Minibinder edits against TsaE

The target was tRNA threonylcarbamoyladenosine biosynthesis protein TsaE from Chromatiaceae.

Target sequence: MTAPFVADCYLPNETAQLELGRALAPALIGRAGLIFLHGDLGAGKTTLVRGLLRGLGVTGTVRSPTYTLIEPYSIQLADKTTTWPLFHLDLYRLADPRELDELGWRDLRADGGLLLIEWPERGAPLLPAADVSLHLTITASARQLRASGQPSWAAVMAVMQCFSDPQKVQVN

Starting binder: MSEEMREDIEILRQMAKQVVRFFEYFRKQYEAYRRSGGGDREKARRAFIYAGRFFAAHVKFFLEYLKEFLKKNQ

Backbone model:
Amino acid sequence: MTAPFVADCYLPNETAQLELGRALAPALIGRAGLIFLHGDLGAGKTTLVRGLLRGLGVTGTVRSPTYTLIEPYSIQLADKTTTWPLFHLDLYRLADPRELDELGWRDLRADGGLLLIEWPERGAPLLPAADVSLHLTITASARQLRASGQPSWAAVMAVMQCFSDPQKVQVN
Amino acid sequence: MSEEMREDIEILRQMAKQVVRFFEYFRKQYEAYRRSGGGDREKARRAFIYAGRFFAAHVKFFLEYLKEFLKKNQ
């Protein structure tokens, strides 16, 4: 019986955000669930998702979700016979949380989908607790990332531990 | 034309592009479902239904923005 995880890392620039996103791909691929991305406009939520999609093998232009509610992706798994659905949602302009019910978000997850949701507070109260919550905070010219989540998603913490984190400097 | 109005028109243009794109996505899922058979048919049917929901959501999203724009400029 393990406690929920909490992890922090420091992202000095956009390249670091993209690289963290890419590094998260093995921890997320093939899994069903909800990942919430919190942070102000310009905090780097979409940059992180772009990095992740690159790590999952998505090529070409990754569109900003500003003018879309949901962007579906079909990711080919290593067995080359299975595809795995991933959905990138941006709820910034969502006026009514009931639009999420009409999208069928529960069905998408039940069918094995991973939902990456920016601005999840706009979906309250219809969205349950996330499997992983990612909080990006603007710190001068950099970003601080805090992650928290269910114990079965602790591979996210392991990935973040590979990035520089002032709190990870060992003084025993 | 005010700077705000210009920005709103550009947002509406981008949203309209998404409406068209999601109709095409829906049409592609319909064609895939129409051609499906055997063990793949149920999965193809669900993908077609999901695509329809995404399209409808983007039509509503565009319509809501347009209505607010018209109200604001009336």
């Amino acid at each position: 019986m393990t406690a929920p995880f909490v992890a922090d890392c420091y992202l000095p620039n956009e390249t670091a955000q993209l690289e963290l996103g890419r590094a998260l791909a093995p921890a997320l691929i093939g899994r069903a669930g909800l990942i919430f991305l919190h942070g102000d406009l310009g905090a780097g939520k979409t940059t992180l998702v772009r990095g992740l999609l690159r790590g999952l093998g998505v090529t070409g232009t990754v569109r900003s979700p500003t003018y879309t509610l949901i962007e579906p992706y079909s990711i080919q798994l290593a067995d080359k016979t299975t595809t795995w659905p991933l959905f990138h949602l941006d709820l910034y302009r969502l006026a009514d949380p009931r639009e999420l019910d009409e999208l069928g978000w529960r069905d998408l997850r039940a069918d094995g989908g991973l939902l990456l949701i920016e601005w999840p507070e706009r979906g309250a109260p219809l969205l349950p607790a996330a499997d992983v919550s990612l909080h990006l905070t603007i710190t001068a010219s950099a970003r601080q990332l805090r992650a928290s989540g269910q114990p079965s998603w602790a591979a996210v913490m392991a990935v973040m531990q590979c990035f520089s984190d002032p709190q990870k400097v060992q003084v025993n | 034309m005010s700077e705000e109005m210009r920005e709103d028109i550009e947002i509406l243009r981008q949203m309209a592009k998404q409406v068209v794109r999601f109709f095409e996505y829906f049409r592609k899922q319909y064609e895939a479902y129409r051609r499906s058979g055997g063990g793949d048919r149920e999965k193809a049917r669900r993908a077609f239904i999901y695509a329809g929901r995404f399209f409808a959501a983007h039509v509503k999203f565009f319509l809501e923005y347009l209505k607010e724009f018209l109200k604001k400029n009336q």

All structures and binding effects here were computed, not measured, and could be mistaken.

The first mutant was Q18E+E64R. On the binder's first helix, Q18 lay against target Y67 and T68; on the second, E64 sat near the like charge of target E99. With these edits installed, the design was predicted to be a far superior binder, and it became the incumbent. E18 formed a salt bridge with target R63, despite lying near E71. R64 took over the bridge to target E99 from binder K60, touched A95 and hydrogen-bonded to the R93 backbone. Better charge matching probably helped, though neither edit was tested alone.

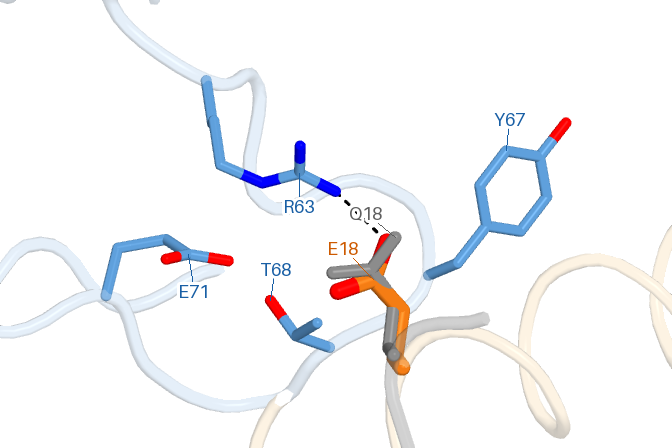
Q18E beside target R63, Y67, T68 and E71, with the old side chain gray, the new one orange and target residues blue. Here and below, any dashes link polar atoms that lie close in one sampled model; the text counts only contacts that most of the models share.

F54E+F61Y changed two aromatics on the second helix. F54 rested among target I70, P72, F87 and L108, and F61 against T68, L69 and R93. After these edits, the binder showed a large predicted loss in affinity relative to the incumbent. Y61 kept the same neighbors, but E54 reached only I70. Trading a ring for a carboxylate in a hydrophobic patch was the likelier cause.

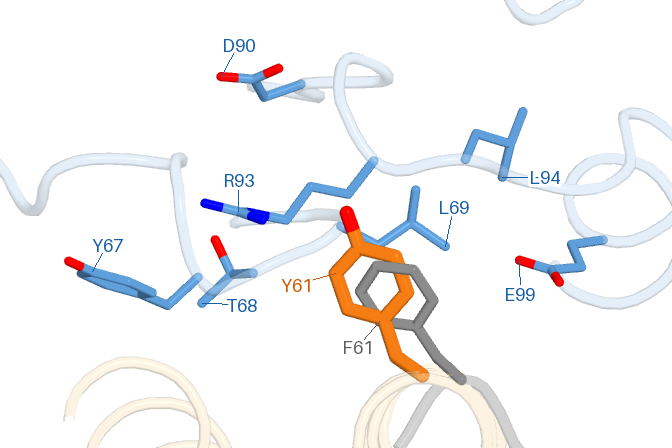
F61Y with target T68, L69, R93 and nearby residues.

Next came R21E+K43L. Binder R21 bridged to target E71 while lying against R63, and K43 hydrogen-bonded to target T83. The pair tended to worsen modelled binding greatly. Neither new side chain held a lasting contact, and binder Q14 and E18 slipped off target Y67. The lost polar links plausibly explained the drop.

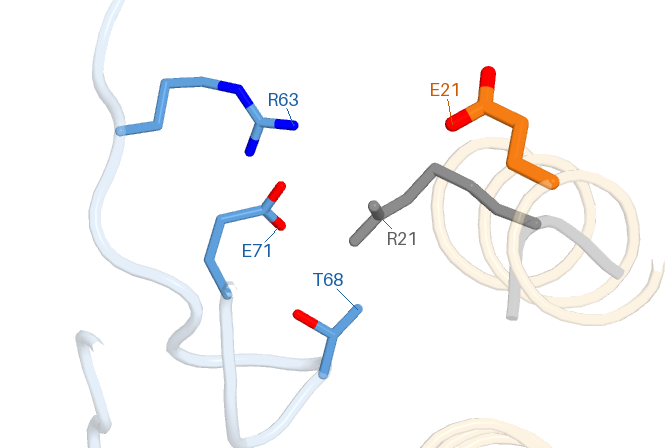
R21E with target R63, T68 and E71.

In K28E+F61L, binder K28 had no persistent partner on the target, while F61 lay against target T68, L69 and R93. Introducing the edits raised predicted binding, and this mutant became the incumbent, carrying Q18E+E64R with it. E28 also stayed clear of the target. L61 only grazed Y67, L69 and R93, while binder M15 gained contact with R93. A smaller residue may have eased crowding, but the contacts did not clearly explain the gain or assign it to either edit.

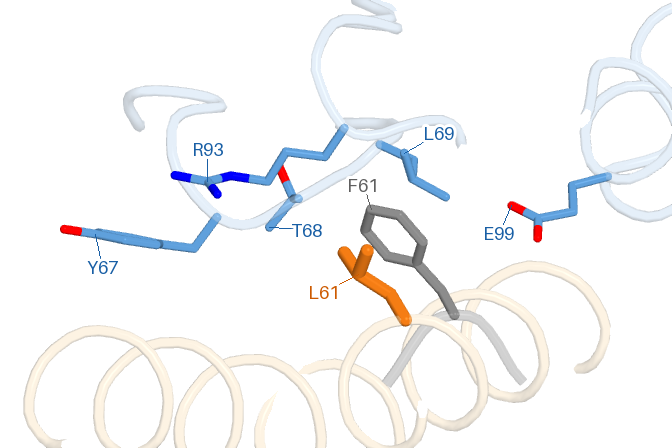
F61L with target Y67, T68, L69, R93 and E99.

M15L+A57M altered binder M15, which touched target Y67 and R93, and A57, which touched L103. The computed result was binding that hardly moved, so the incumbent stayed. L15 kept only Y67, whereas M57 spread across target L69, E99, E102 and L103. There was evidently room for a longer side chain at 57, though its benefit, if any, may have been offset at 15.

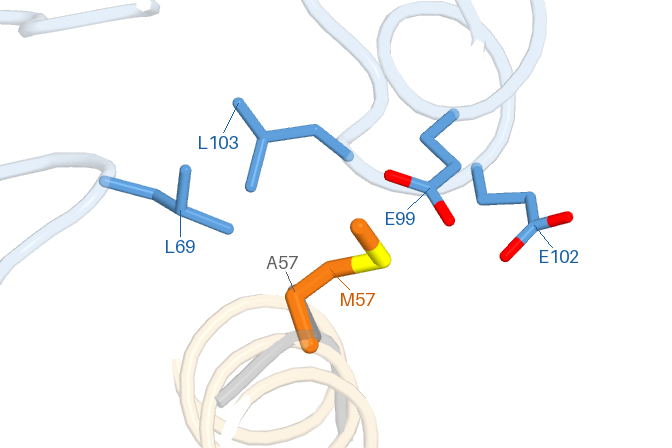
A57M with target L69, E99, E102 and L103.

I11R+R64L replaced binder I11, which leaned on target Y67, and R64, which engaged E99, A95 and the R93 backbone. Introduced into the incumbent, the edits produced a predicted loss in binding. R11 kept Y67 but brought positive charge near target R93, and L64 merely brushed A95. Binder K60 picked up the bridge to E99, apparently without making up for the repulsion or the missing arginine.

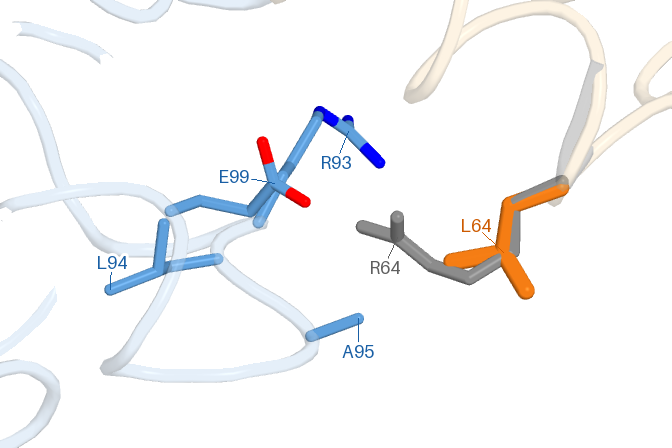
R64L with target R93, L94, A95 and E99.

R21L+R53A removed an arginine from each helix. Binder R21 paired with target E71, and R53 paired with D107 while lying along L103. With both replaced, the design was expected to be a far inferior binder. L21 made only glancing contact with target R63, as did A53 with E102 and L103. Both salt bridges were gone, suggesting that at least one mattered considerably.

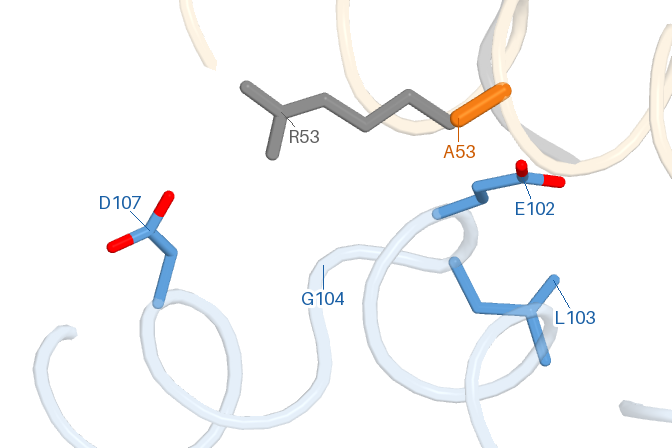
R53A with target E102, L103, G104 and D107.

R46F+L61F changed binder R46, which formed a salt bridge with target D111, and reverted L61, which lightly touched Y67, L69 and R93. The mutant showed a steep fall in computed affinity. F46 lay against D111 with no charge to offer, and binder Y50 no longer nestled against that aspartate. F61 regained its earlier contacts, while binder M15 lost target R93. Either the broken bridge or the returning bulk could have been responsible.

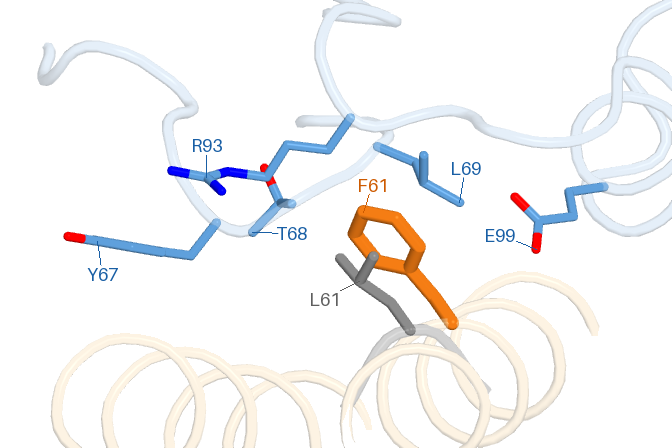
L61F with target Y67, T68, L69, R93 and E99.

The next mutant was Q14K+R64Y. Binder Q14 rested on target Y67, and R64 linked E99 with the R93 backbone. This combination tended to weaken predicted binding. K14 still met Y67, but Y64 retained only A95, and binder Y65 moved its hydrogen bond to the backbone of target R93. Like leucine, tyrosine at 64 could not pair with E99, which was a plausible common cause.

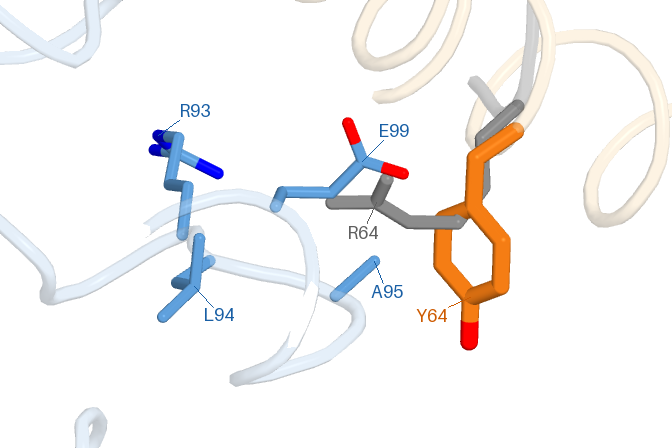
R64Y with target R93, L94, A95 and E99.

R46L+Y65D edited binder R46, the partner of target D111, and Y65, which lay against target R93 and hydrogen-bonded to it. Introducing them lowered modelled binding sharply. L46 scarcely reached D111. D65 formed a salt bridge with R93, but binder R64 lost its bridge to E99 and Y50 loosened against D111. The new ion pair apparently could not repay what was given up.

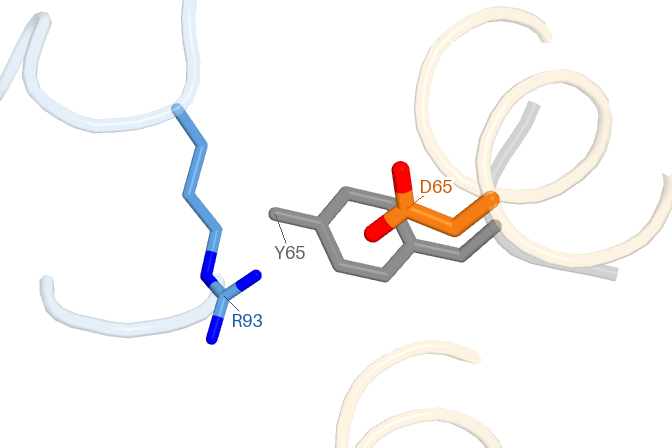
Y65D with target R93.

In F22L+K43Y, binder F22 had touched target T68, and K43 had hydrogen-bonded to T83. These edits were predicted to impair binding. L22 only skimmed T68, and Y43 sat against T83 without the hydrogen bond. Binder H58 also switched its backbone partner from target L69 to Y67, so a shift in how the helices sat may have contributed.

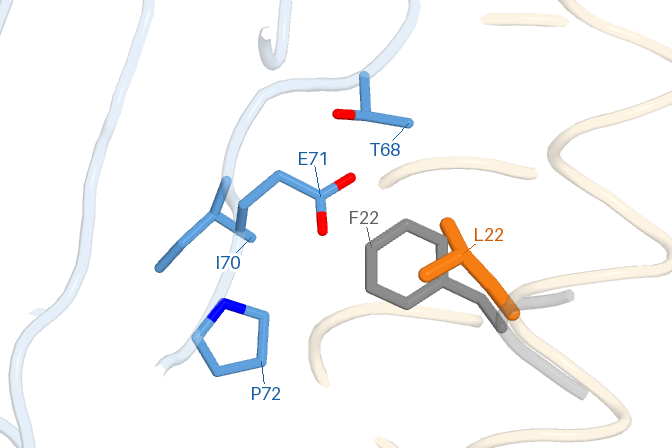
F22L with target T68, I70, E71 and P72.

R53E+Y65E put glutamates in place of binder R53, which engaged target D107 and L103, and Y65, which engaged R93. In the incumbent, they produced a large loss in computed binding. E65 bridged to R93, but E53 gave up D107 and only grazed E102 and L103. A negative charge probably suited this acidic stretch poorly, and an acid at 65 again failed to rescue the mutant.

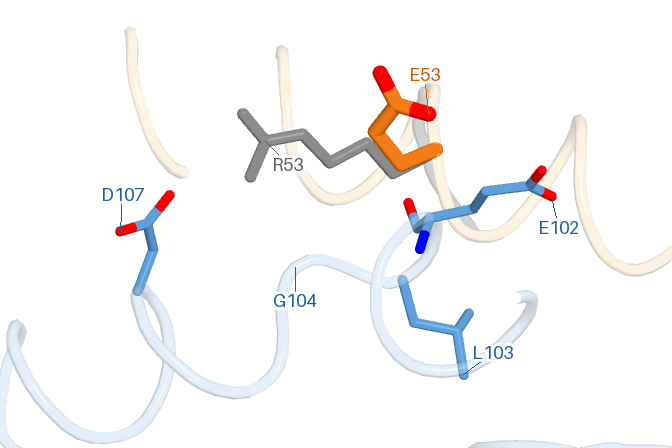
R53E with target E102, L103, G104 and D107.

K43L+F54L changed binder K43, bonded to target T83, and F54, now surrounded by I70, P72, F87, L103 and L108. With the leucines installed, the design was predicted to be a much poorer binder. L43 left the interface, and L54 reached only I70 and P72. Although the T83 bond was also lost, the result suggested that position 54 needed size as well as hydrophobicity.

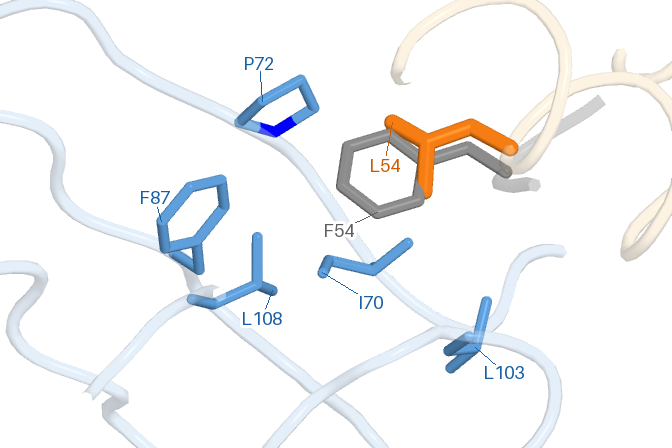
F54L with target I70, P72, F87, L103 and L108.

R46L+A57E altered binder R46, paired with target D111, and A57, which sat against L103. After these edits, expected affinity fell far below the incumbent's. L46 again made little contact with D111. E57 touched L103 but lay close to the like charges of target E99 and E102, and binder K60 replaced R64 as the partner of E99. Repulsion probably compounded the missing bridge at 46.

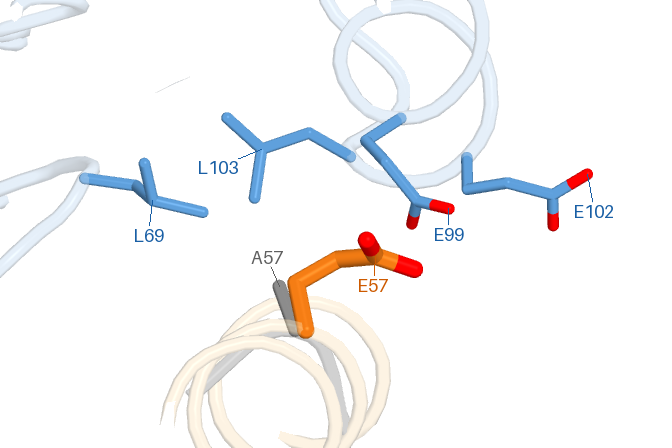
A57E with target L69, E99, E102 and L103.

Then came R21G+R53Q, at the binder arginines that paired with target E71 and D107, respectively. The pair worsened predicted binding by a wide margin. G21 had no stable contact, and Q53 just brushed target E102, L103 and G104. A neutral polar group did not recreate the D107 interaction, and glycine may also have destabilized the first helix.

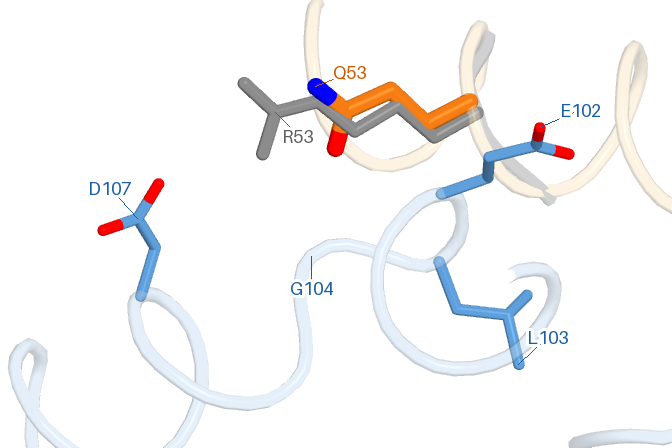
R53Q with target E102, L103, G104 and D107.

F22Q+R46H replaced binder F22, next to target T68, and R46, bridged to D111. Introducing these edits lowered computed binding. Q22 hydrogen-bonded to the backbone of target I70, and H46 to D111. The drop was milder than in mutants with leucine or phenylalanine at 46, perhaps because histidine preserved a polar link, although the accompanying edits differed.

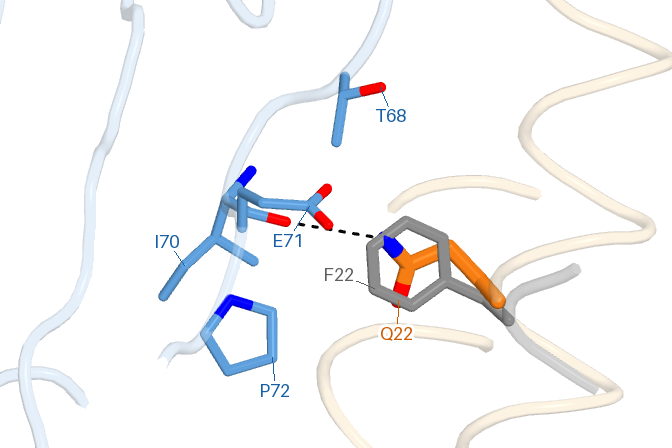
F22Q with target T68, I70, E71 and P72.

I11Q+K60R changed binder I11, which lay on target Y67, and K60, which bridged to E102. Modelled binding stayed about the same, and the incumbent was kept. Q11 held Y67 and added a hydrogen bond to target R93, while R60 kept the bridge and lay closer along E102. Both edits preserved the existing interactions, which probably explained the tolerance.

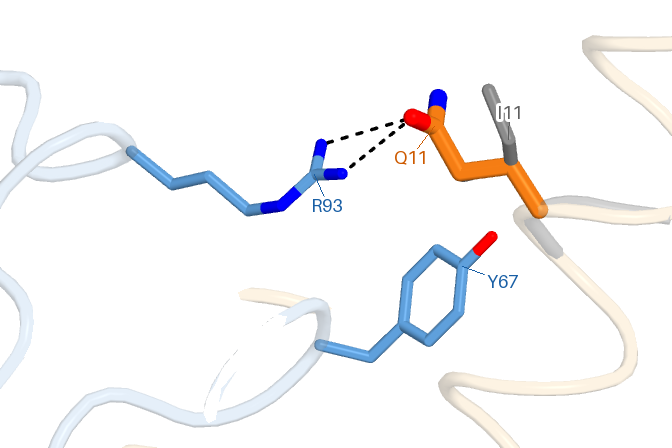
I11Q with target Y67 and R93.

M15F+F54V enlarged binder M15, which touched target Y67 and R93, and shrank F54 in its patch of I70, P72, F87, L103 and L108. The edits produced a large predicted loss in binding. F15 kept both neighbors, but V54 reached only I70. Binder Y50 gained target F87 while losing D107 and its hydrogen bond to D111. As with glutamate and leucine, an underfilled patch was the likely problem.

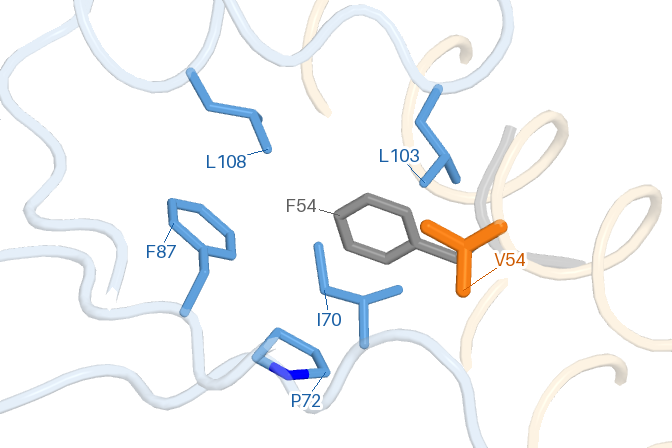
F54V with target I70, P72, F87, L103 and L108.

The best design overall was Q18E+K28E+F61L+E64R, which had a confidently modelled interface and was predicted to bind far better than the start.

Final binder: MSEEMREDIEILRQMAKEVVRFFEYFREQYEAYRRSGGGDREKARRAFIYAGRFFAAHVKLFLRYLKEFLKKNQ

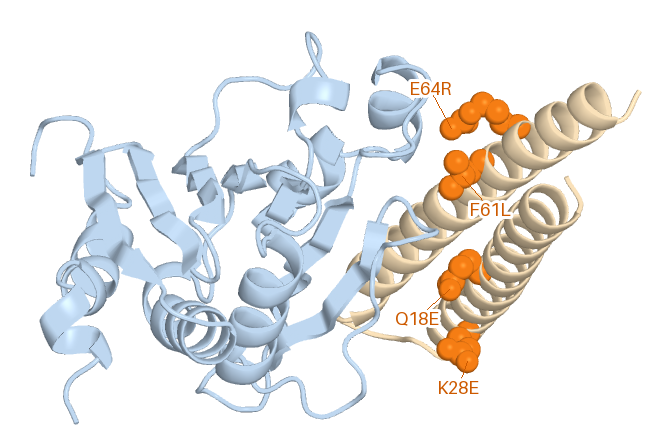
The whole final complex, with the target pale blue, the binder pale orange and side chains that differ from the start as orange spheres.

The predictions favored a hydrophobic anchor surrounded by matched charges, although edits always came in pairs and individual roles remained inferences. The anchor was binder F54, whose ring spanned target I70, P72, F87, L103 and L108; every mutant with a smaller or charged residue there fared far worse. Around it, the favored binder had arginines at 21, 46, 53 and 64, facing target E71, D111, D107 and E99, respectively, and glutamate at 18 facing R63. Either lysine or arginine served at 60, opposite target E102.

The models also favored keeping binder F22 against target T68, K43 bonded to T83 and Y65 on R93. Binder Y25, Y50 and H58 contacted target P72, D111 and the L69 backbone, respectively, but were never varied. Leucine at 61 and glutamate at 28 were favored as a pair, while glutamine at 11, leucine at 15 and methionine at 57 appeared tolerated.

The predictions argued against shrinking F54, removing the bridging arginines, placing acids at 53 or 57 near the target's acidic helix, and putting positive charge at 11 near target R93. Trading Y65 for a salt bridge showed no predicted advantage in the mutants tried.